A phenylalanine on a target helix, near a tyrosine and several arginines, was the landmark of the site on this HTH hxlR-type domain-containing protein from Actinomycetota. The binder was a 70-residue minibinder, and each variant was built on and compared with the best design so far, the incumbent. Every structure and outcome here reflects a prediction model's view of the interface, not a lab measurement.

Target sequence: MAQPDDPGCSTVKAVEVVGERWTLFVLREALVGASRFSEFRARLGIASDVLAARLSKLVDSGLMARQSYREPGQRPRDCYRLTESGRQLGVVLCALQEWGDEHLPGAPSRVGFRTADGRPVTVRFVDEEGVVIPMDQVRAERS

Starting binder: MTPKELAKRLSKEQREEIVAAFRDDDDDSEDKVVALEVYKVLRKIDPSLPSDDMEGLATLREMAAEIKAE

Computed backbone of the complex, before any changes:
């Protein structure tokens, strides 16, 4: 078992990848369908250098894949799409939004997570048998 | 290595990719992602180059200026 402060620790590695606000916002837009560089720029109002750095990091980390496309008579362009690993971060974004909606002032998030038939979903602790466990019955322990 | 020296180590194609990423009238900048891949190759040649992508983009921008001035 890795030590808690080990640079190879899963939590440390995850924070190294997604611990930047623009990285999380890029992932959010990708979850709702953005794939082209220009779409990310338009939706986020992000500086191009920052966006390029974040997309490069997401590709290097395996959370997004860069895919080339070309229309006849035009130079090649790239799309940036979530991998399966990247899509799994949807639960992290959902939990962050739930917490922010509950505990911070402001308008509710504009991105909602829903089942295929349109029902809202929430993020909860679930035990090994699939039983939802209230937060006050969950404790963190040192390993 | 300096940006001028680094630019001399690149292939013609790599130099074109870097210049494309920093054109004055085209700040769409998706080419900057490709330029960062070139920067990673440069880091293998000169490991003292910063690993931070924002610093890498700054170096690449200076390299593009050197290439345009040739």
């Amino acid at each position: 078992m890795a030590q808690p402060d080990d640079p190879g620790c899963s939590t440390v590695k995850a924070v190294e990848v997604v611990g930047e606000r623009w990285t999380l916002f890029v992932l959010r837009e990708a979850l709702v369908g953005a794939s082209r560089f220009s779409e990310f720029r338009a939706r986020l109002g992000i500086a191009s250098d920052v966006l390029a750095a974040r997309l490069s990091k997401l590709v290097d980390s395996g959370l997004m894949a860069r895919q080339s496309y070309r229309e006849p008579g035009q130079r090649p362009r790239d799309c940036y799409r979530l991998t399966e690993s990247g899509r799994q971060l949807g639960v992290v974004l959902c939990a962050l939004q739930e917490w922010g909606d509950e505990h911070l002032p402001g308008a509710p998030s504009r991105v909602g997570f829903r089942t295929a038939d349109g029902r809202p979903v929430t993020v909860r602790f679930v035990d090994e048998e699939g039983v939802v466990i209230p937060m006050d019955q969950v404790r963190a322990e040192r390993s | 290595m300096t940006p001028k020296e680094l630019a001399k180590r690149l292939s013609k194609e790599q130099r074109e990719e870097i210049v494309a990423a920093f054109r004055d009238d085209d700040d769409d900048s998706e080419d900057k992602v490709v330029a960062l891949e070139v920067y990673k190759v440069l880091r293998k040649i000169d490991p003292s180059l910063p690993s931070d992508d924002m610093e890498g983009l700054a170096t690449l921008r200076e390299m593009a200026a050197e290439i345009k001035a040739e």

At the start, a binder loop and the third helix covered target Phe37, Ala52 and Tyr80, while the fourth helix lay against target Asp49, Val50 and Ala53.

The first variant put asparagine in place of Leu57, a fourth-helix residue that rested against target Asp49. Predicted binding deteriorated. The model found no reliable placement for the binder, perhaps because a small polar amide could not supply leucine's packing.

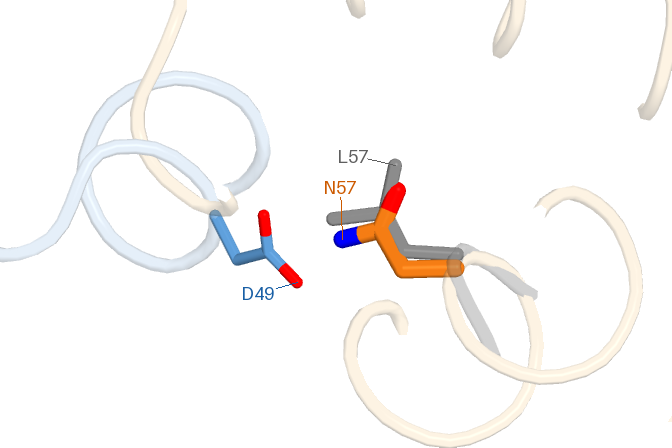
Asparagine in place of Leu57 near target Asp49, overlaid on the incumbent's pose, with the old side chain gray, the new one orange and the target's residues blue. Throughout, dashed lines are the polar contacts of just the one model drawn; the text follows the consensus of the predictions, so the two can differ.

Next came lysine in place of Asp28, a loop residue that only grazed target Phe37 and Arg41. Computed binding was steady, and the starting design was kept. The lysine made no lasting contact, which probably explained why the charge reversal mattered so little.

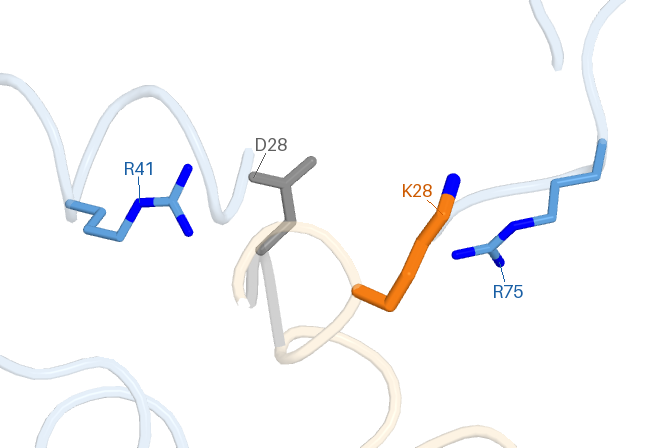
Lysine in place of Asp28, with target Arg41 and Arg75.

The third helix then received tyrosine in place of Val33, glutamate in place of Val34 and glycine in place of Glu37. Val33 had nestled among target Phe37, Ala52, Ser56 and Tyr80, Val34 had brushed target Arg66 and Asp78, and Glu37 had formed a salt bridge with that arginine. Put simply, this binder was predicted to stick less tightly. Its position was uncertain. Tyrosine may have crowded the valine's niche, or glycine may have loosened the helix.

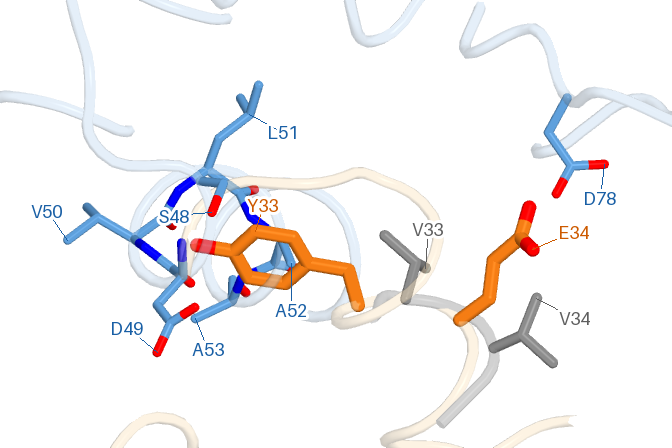
Tyrosine in place of Val33 and glutamate in place of Val34, overlaid on the incumbent's pose, with target Ser48 through Ala53 and Asp78.

Another variant combined glutamate in place of Asp28, valine in place of Lys32 and phenylalanine in place of Leu36. Asp28 had been peripheral, but on the third helix Lys32 had hydrogen-bonded to target Ser48 and paired with target Asp49, and Leu36 had leaned on target Ser56. The variant was expected to show weaker binding than the incumbent. No dependable complex emerged, and losing lysine's polar contacts was only one possible cause.

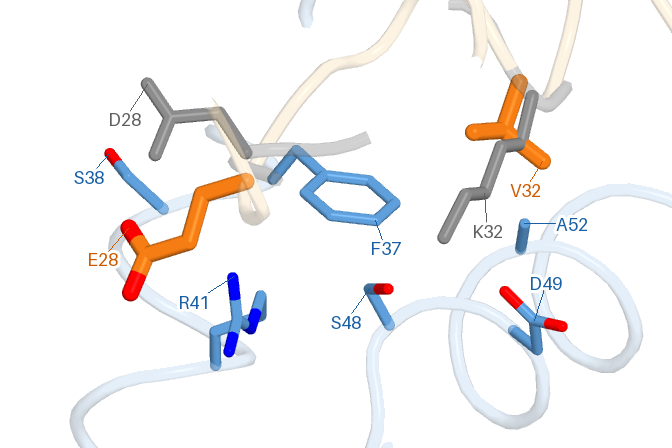
Valine in place of Lys32 and glutamate in place of Asp28, overlaid on the incumbent's pose, with target Phe37, Arg41, Ser48 and Asp49.

Asparagine in place of Asp53 altered a fourth-helix residue that sat against target Ala53. With it, the target was predicted to be engaged better, and this variant became the incumbent. Asn53 kept the packing and added a hydrogen bond to the alanine's backbone. An amide can donate such a bond where a carboxylate cannot, which likely explained the gain. Elsewhere, binder Met54 reached target Ala53, while binder Glu37 lost its bridge to target Arg66 and lay near target Asp60.

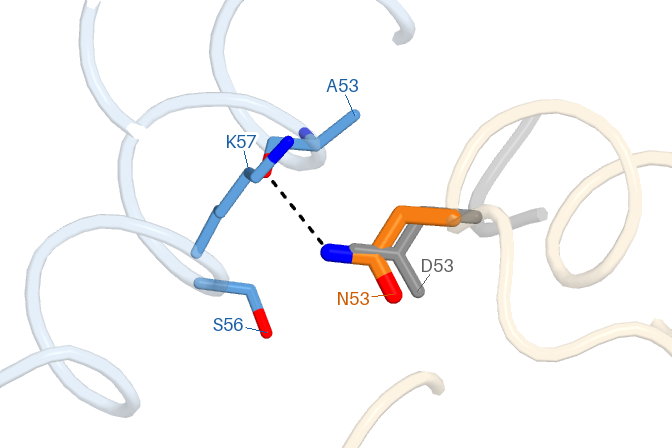
Asparagine in place of Asp53, with target Ala53, Ser56 and Lys57.

Onto that design went asparagine in place of Ser29, phenylalanine in place of Val33 and histidine in place of Leu57. The serine had skimmed target Phe37, the valine had fitted among target Phe37, Ala52 and Tyr80, and the leucine had covered target Asp49. Modelled binding deteriorated. The binder could not be placed with confidence, as with the earlier ring at position 33 and polar group at 57, so either might have been responsible.

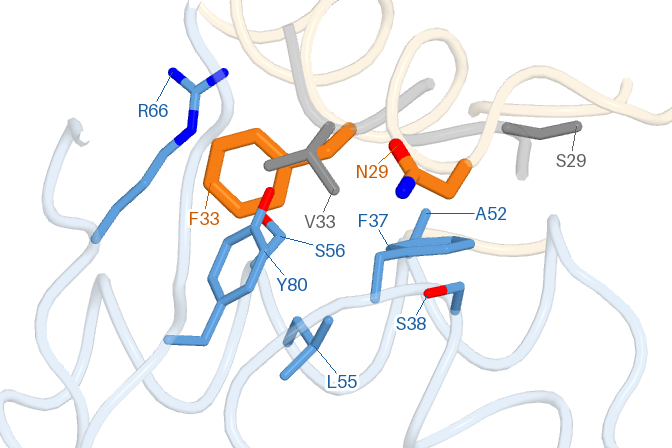
Phenylalanine in place of Val33 and asparagine in place of Ser29, with target Phe37, Ala52, Ser56 and Tyr80.

Tryptophan in place of Glu30 was tried with arginine in place of Lys40 and glutamine in place of Asn53. The loop's Glu30 had lain against target Phe37 near target Asp78, the third helix's Lys40 had bridged to target Asp60, and Asn53 had held the backbone of target Ala53. Predicted binding was far lower. No clear arrangement resulted; the indole may have been too bulky, or glutamine too long for the backbone bond.

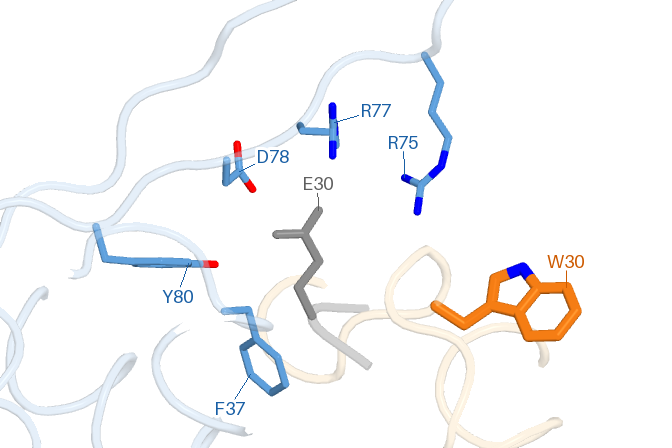
Tryptophan in place of Glu30, overlaid on the incumbent's pose, with target Phe37, Arg77, Asp78 and Tyr80.

The next variant had arginine in place of Glu30, aspartate in place of Lys40 and valine in place of Met54. The first two had met target Phe37 and Asp60 respectively, and the methionine had stretched across target Asp49, Val50 and Ala53. In the model, these replacements made the binder stick much less tightly. Its contacts could not be trusted, but both charge reversals plausibly brought repulsion, near the target's arginines and its Asp60.

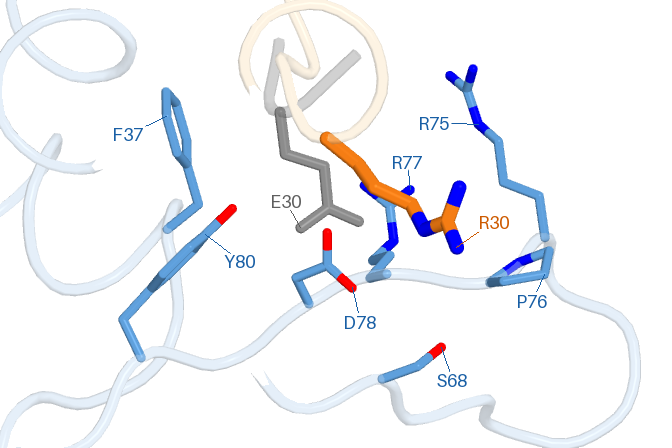
Arginine in place of Glu30, with target Phe37, Arg75, Arg77 and Asp78.

Methionine in place of Glu30 and histidine in place of Leu36 changed residues touching target Phe37 and Ser56 respectively. This variant was expected to bind far more weakly than the incumbent. It settled into no convincing position, suggesting that the acid at 30, the leucine at 36 or both had been useful.

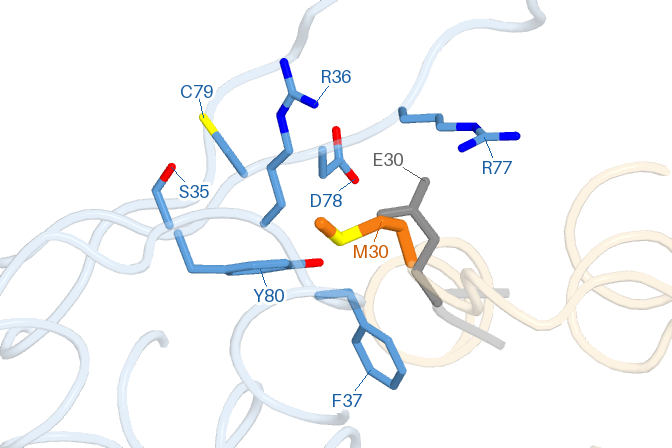
Methionine in place of Glu30, with target Phe37, Arg77, Asp78 and Tyr80.

Then came glutamate in place of Asp27, threonine in place of Ser29 and valine in place of Leu36. The two loop residues had lightly touched target Arg41 and Phe37 respectively, and the leucine had rested on target Ser56. With these replacements, the target was predicted to be engaged worse than by the incumbent. The loop contacts stayed faint, Val36 still met target Ser56, and binder Leu57 gained target Ala53, so the contacts did not explain the decline.

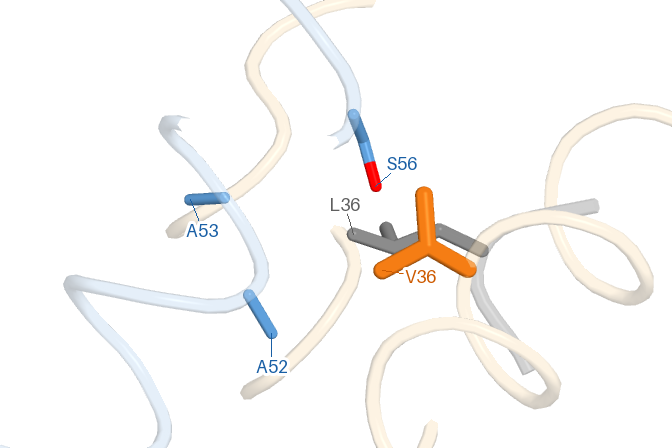
Valine in place of Leu36, with target Ala52, Ala53 and Ser56.

Tyrosine in place of Asp28, tryptophan in place of Leu36 and tyrosine in place of Met54 followed. In this incumbent Asp28 lay against target Phe37 and Ser38, Leu36 against target Ser56, and Met54 across target Asp49, Val50 and Ala53. Computed binding deteriorated sharply. The model gave no reliable complex, possibly because the large rings held the helices away from a surface of small side chains.

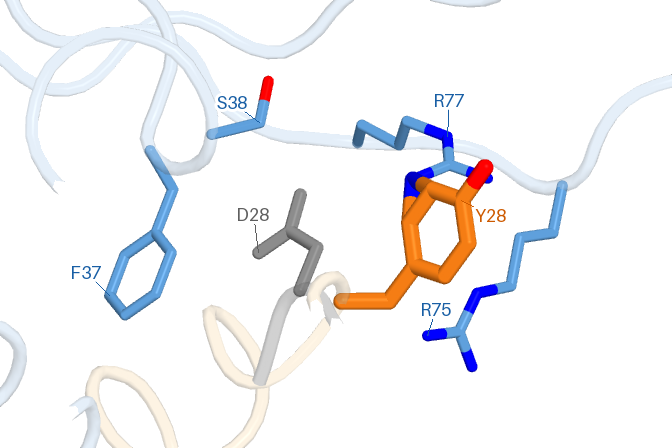
Tyrosine in place of Asp28, with target Phe37, Ser38, Arg75 and Arg77.

The start of the third helix received tyrosine in place of Asp31, methionine in place of Lys32 and isoleucine in place of Val34. Asp31 had grazed target Arg75, Lys32 had bonded to target Ser48 and Asp49, and Val34 had grazed target Arg66. Predicted binding was far higher, and all three were carried forward. Tyr31 lay against target Arg75, Met32 covered target Asp49 and Ala52, and Ile34 made only light contact. The binder's loop gained backbone hydrogen bonds to target Arg41 and Arg77 and a salt bridge to target Arg75. Packing and a better seated loop apparently outweighed the lost bridges from binder Lys32 and Arg61 to target Asp49, though no single replacement could be credited.

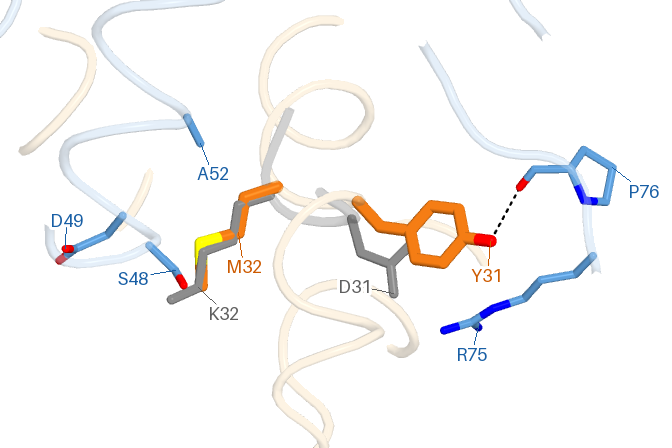
Methionine in place of Lys32 and tyrosine in place of Asp31, with target Ser48, Asp49, Ala52 and Arg75.

Tyrosine in place of Met32 changed only the residue covering target Asp49 and Ala52. Put simply, the binder was predicted to stick much less tightly. The ring kept both contacts and added target Ser48, but the binder's loop lost hydrogen bonds to target Arg41 and Arg77. A rigid ring probably displaced the loop where flexible methionine had fitted.

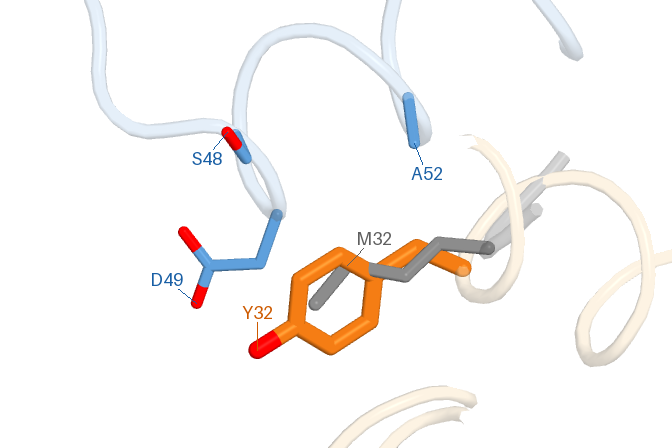
Tyrosine in place of Met32, with target Ser48, Asp49 and Ala52.

Aspartate in place of Glu16 came with aspartate in place of Glu30. Glu16, on the second helix, had no stable target contact, whereas Glu30 now touched target Phe37 and formed a salt bridge with target Arg77. The variant was expected to show stronger binding and became the incumbent. Asp16 stayed out of contact. Asp30 still met target Phe37, bridged to target Arg66 and hydrogen-bonded to target Tyr80, despite lying against the like-charged target Asp78. The loop gave up its bonds to target Arg75 and Arg77, and the backbone of binder Asp27 bonded to target Arg41 and Ser48. The shorter acid at 30 was the likelier cause, though it was not tested alone.

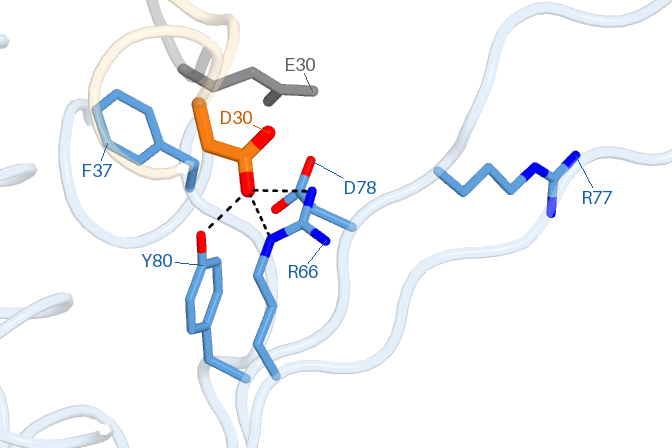
Aspartate in place of Glu30, with target Phe37, Arg66, Arg77, Asp78 and Tyr80.

Proline in place of Asp30 then altered the residue lodged among target Phe37, Arg66, Asp78 and Tyr80. With proline there, the modelled target was engaged far worse. Of those partners only Asp78 remained, and binder Asp27 and Ile34 lost target Ser48 and Arg66 respectively. Losing the carboxylate likely mattered, and proline's constrained backbone may have added to the cost.

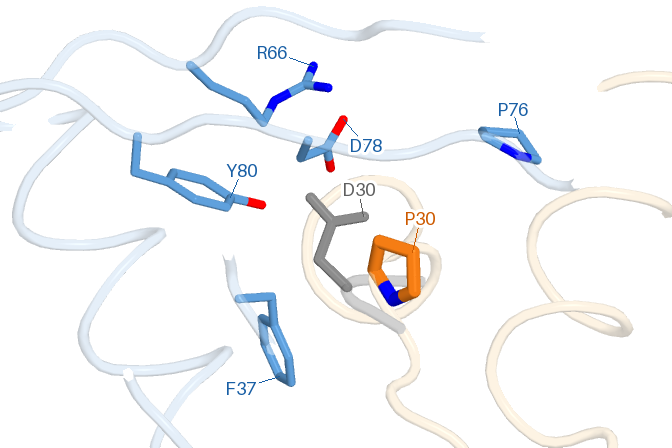
Proline in place of Asp30, with target Phe37, Arg66, Asp78 and Tyr80.

Serine in place of Asp30 was combined with tryptophan in place of Met32 and asparagine in place of Lys40. The aspartate had bonded to target Arg66 and Tyr80, the methionine had covered target Asp49, and the lysine had paired with target Asp60. Predicted binding deteriorated greatly. Ser30 kept only target Phe37, Trp32 spread over target Ser48, Asp49 and Ala52, and Asn40 merely brushed target Ser56. The lost salt bridges, along with the lost backbone bonds of binder Asp27, offered a plausible shared explanation.

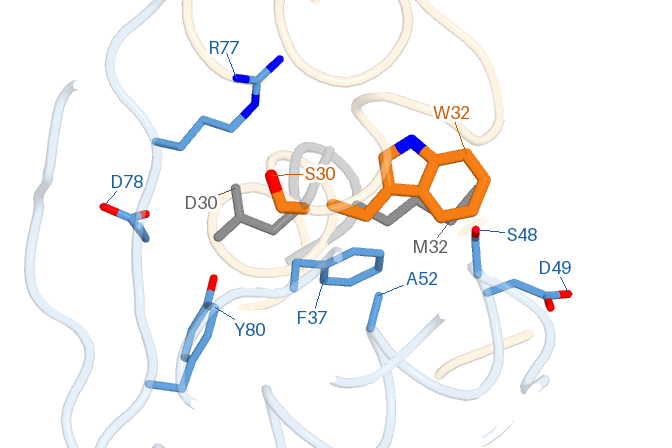
Serine in place of Asp30 and tryptophan in place of Met32, with target Phe37, Ser48, Asp49, Ala52 and Tyr80.

Glutamate in place of Asp24 and glutamate in place of Asp30 lengthened two loop acids, the first without a steady partner and the second bonded to target Arg66 and Tyr80. Computed binding was lower. Glu24 found no partner, Glu30 returned to target Arg77 while still touching target Phe37, and binder Asp27 lost its backbone bonds. This supported the inference that length mattered at position 30 as well as charge.

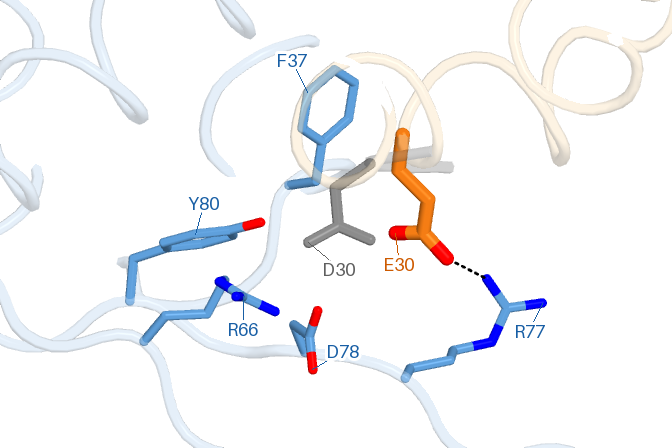
Glutamate in place of Asp30, with target Phe37, Arg66, Arg77, Asp78 and Tyr80.

The best design overall carried Asp16, Asp30, Tyr31, Met32, Ile34 and Asn53, and was predicted to bind far better than the start, with a confidently modelled interface.

Final binder: MTPKELAKRLSKEQRDEIVAAFRDDDDDSDYMVIALEVYKVLRKIDPSLPSDNMEGLATLREMAAEIKAE

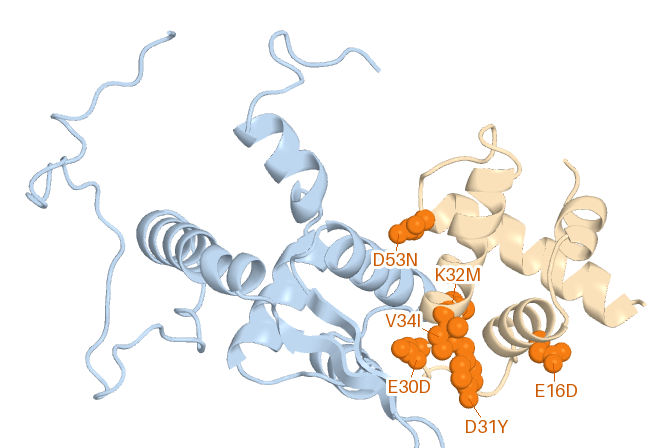
The whole final complex, with the target pale blue, the binder pale orange and the side chains that differ from the start as orange spheres.

The predictions favored a short acid at binder position 30, against target Phe37 and within reach of target Arg66 and Tyr80, in a loop whose backbone could bond to target Arg41 and Ser48. They also favored asparagine at 53, donating a hydrogen bond to the backbone of target Ala53. Flexible methionine suited position 32 over target Asp49, in company with Tyr31 and Ile34. On evidence mostly from combined replacements, they favored keeping the binder's nonaromatic hydrophobic Val33, Leu36, Met54 and Leu57 along the target helix, and its Lys40 opposite target Asp60. They disfavored losing the acid at 30, an aromatic ring at 32 and a polar residue at 57, and less certainly, rings at 33, 36 or 54.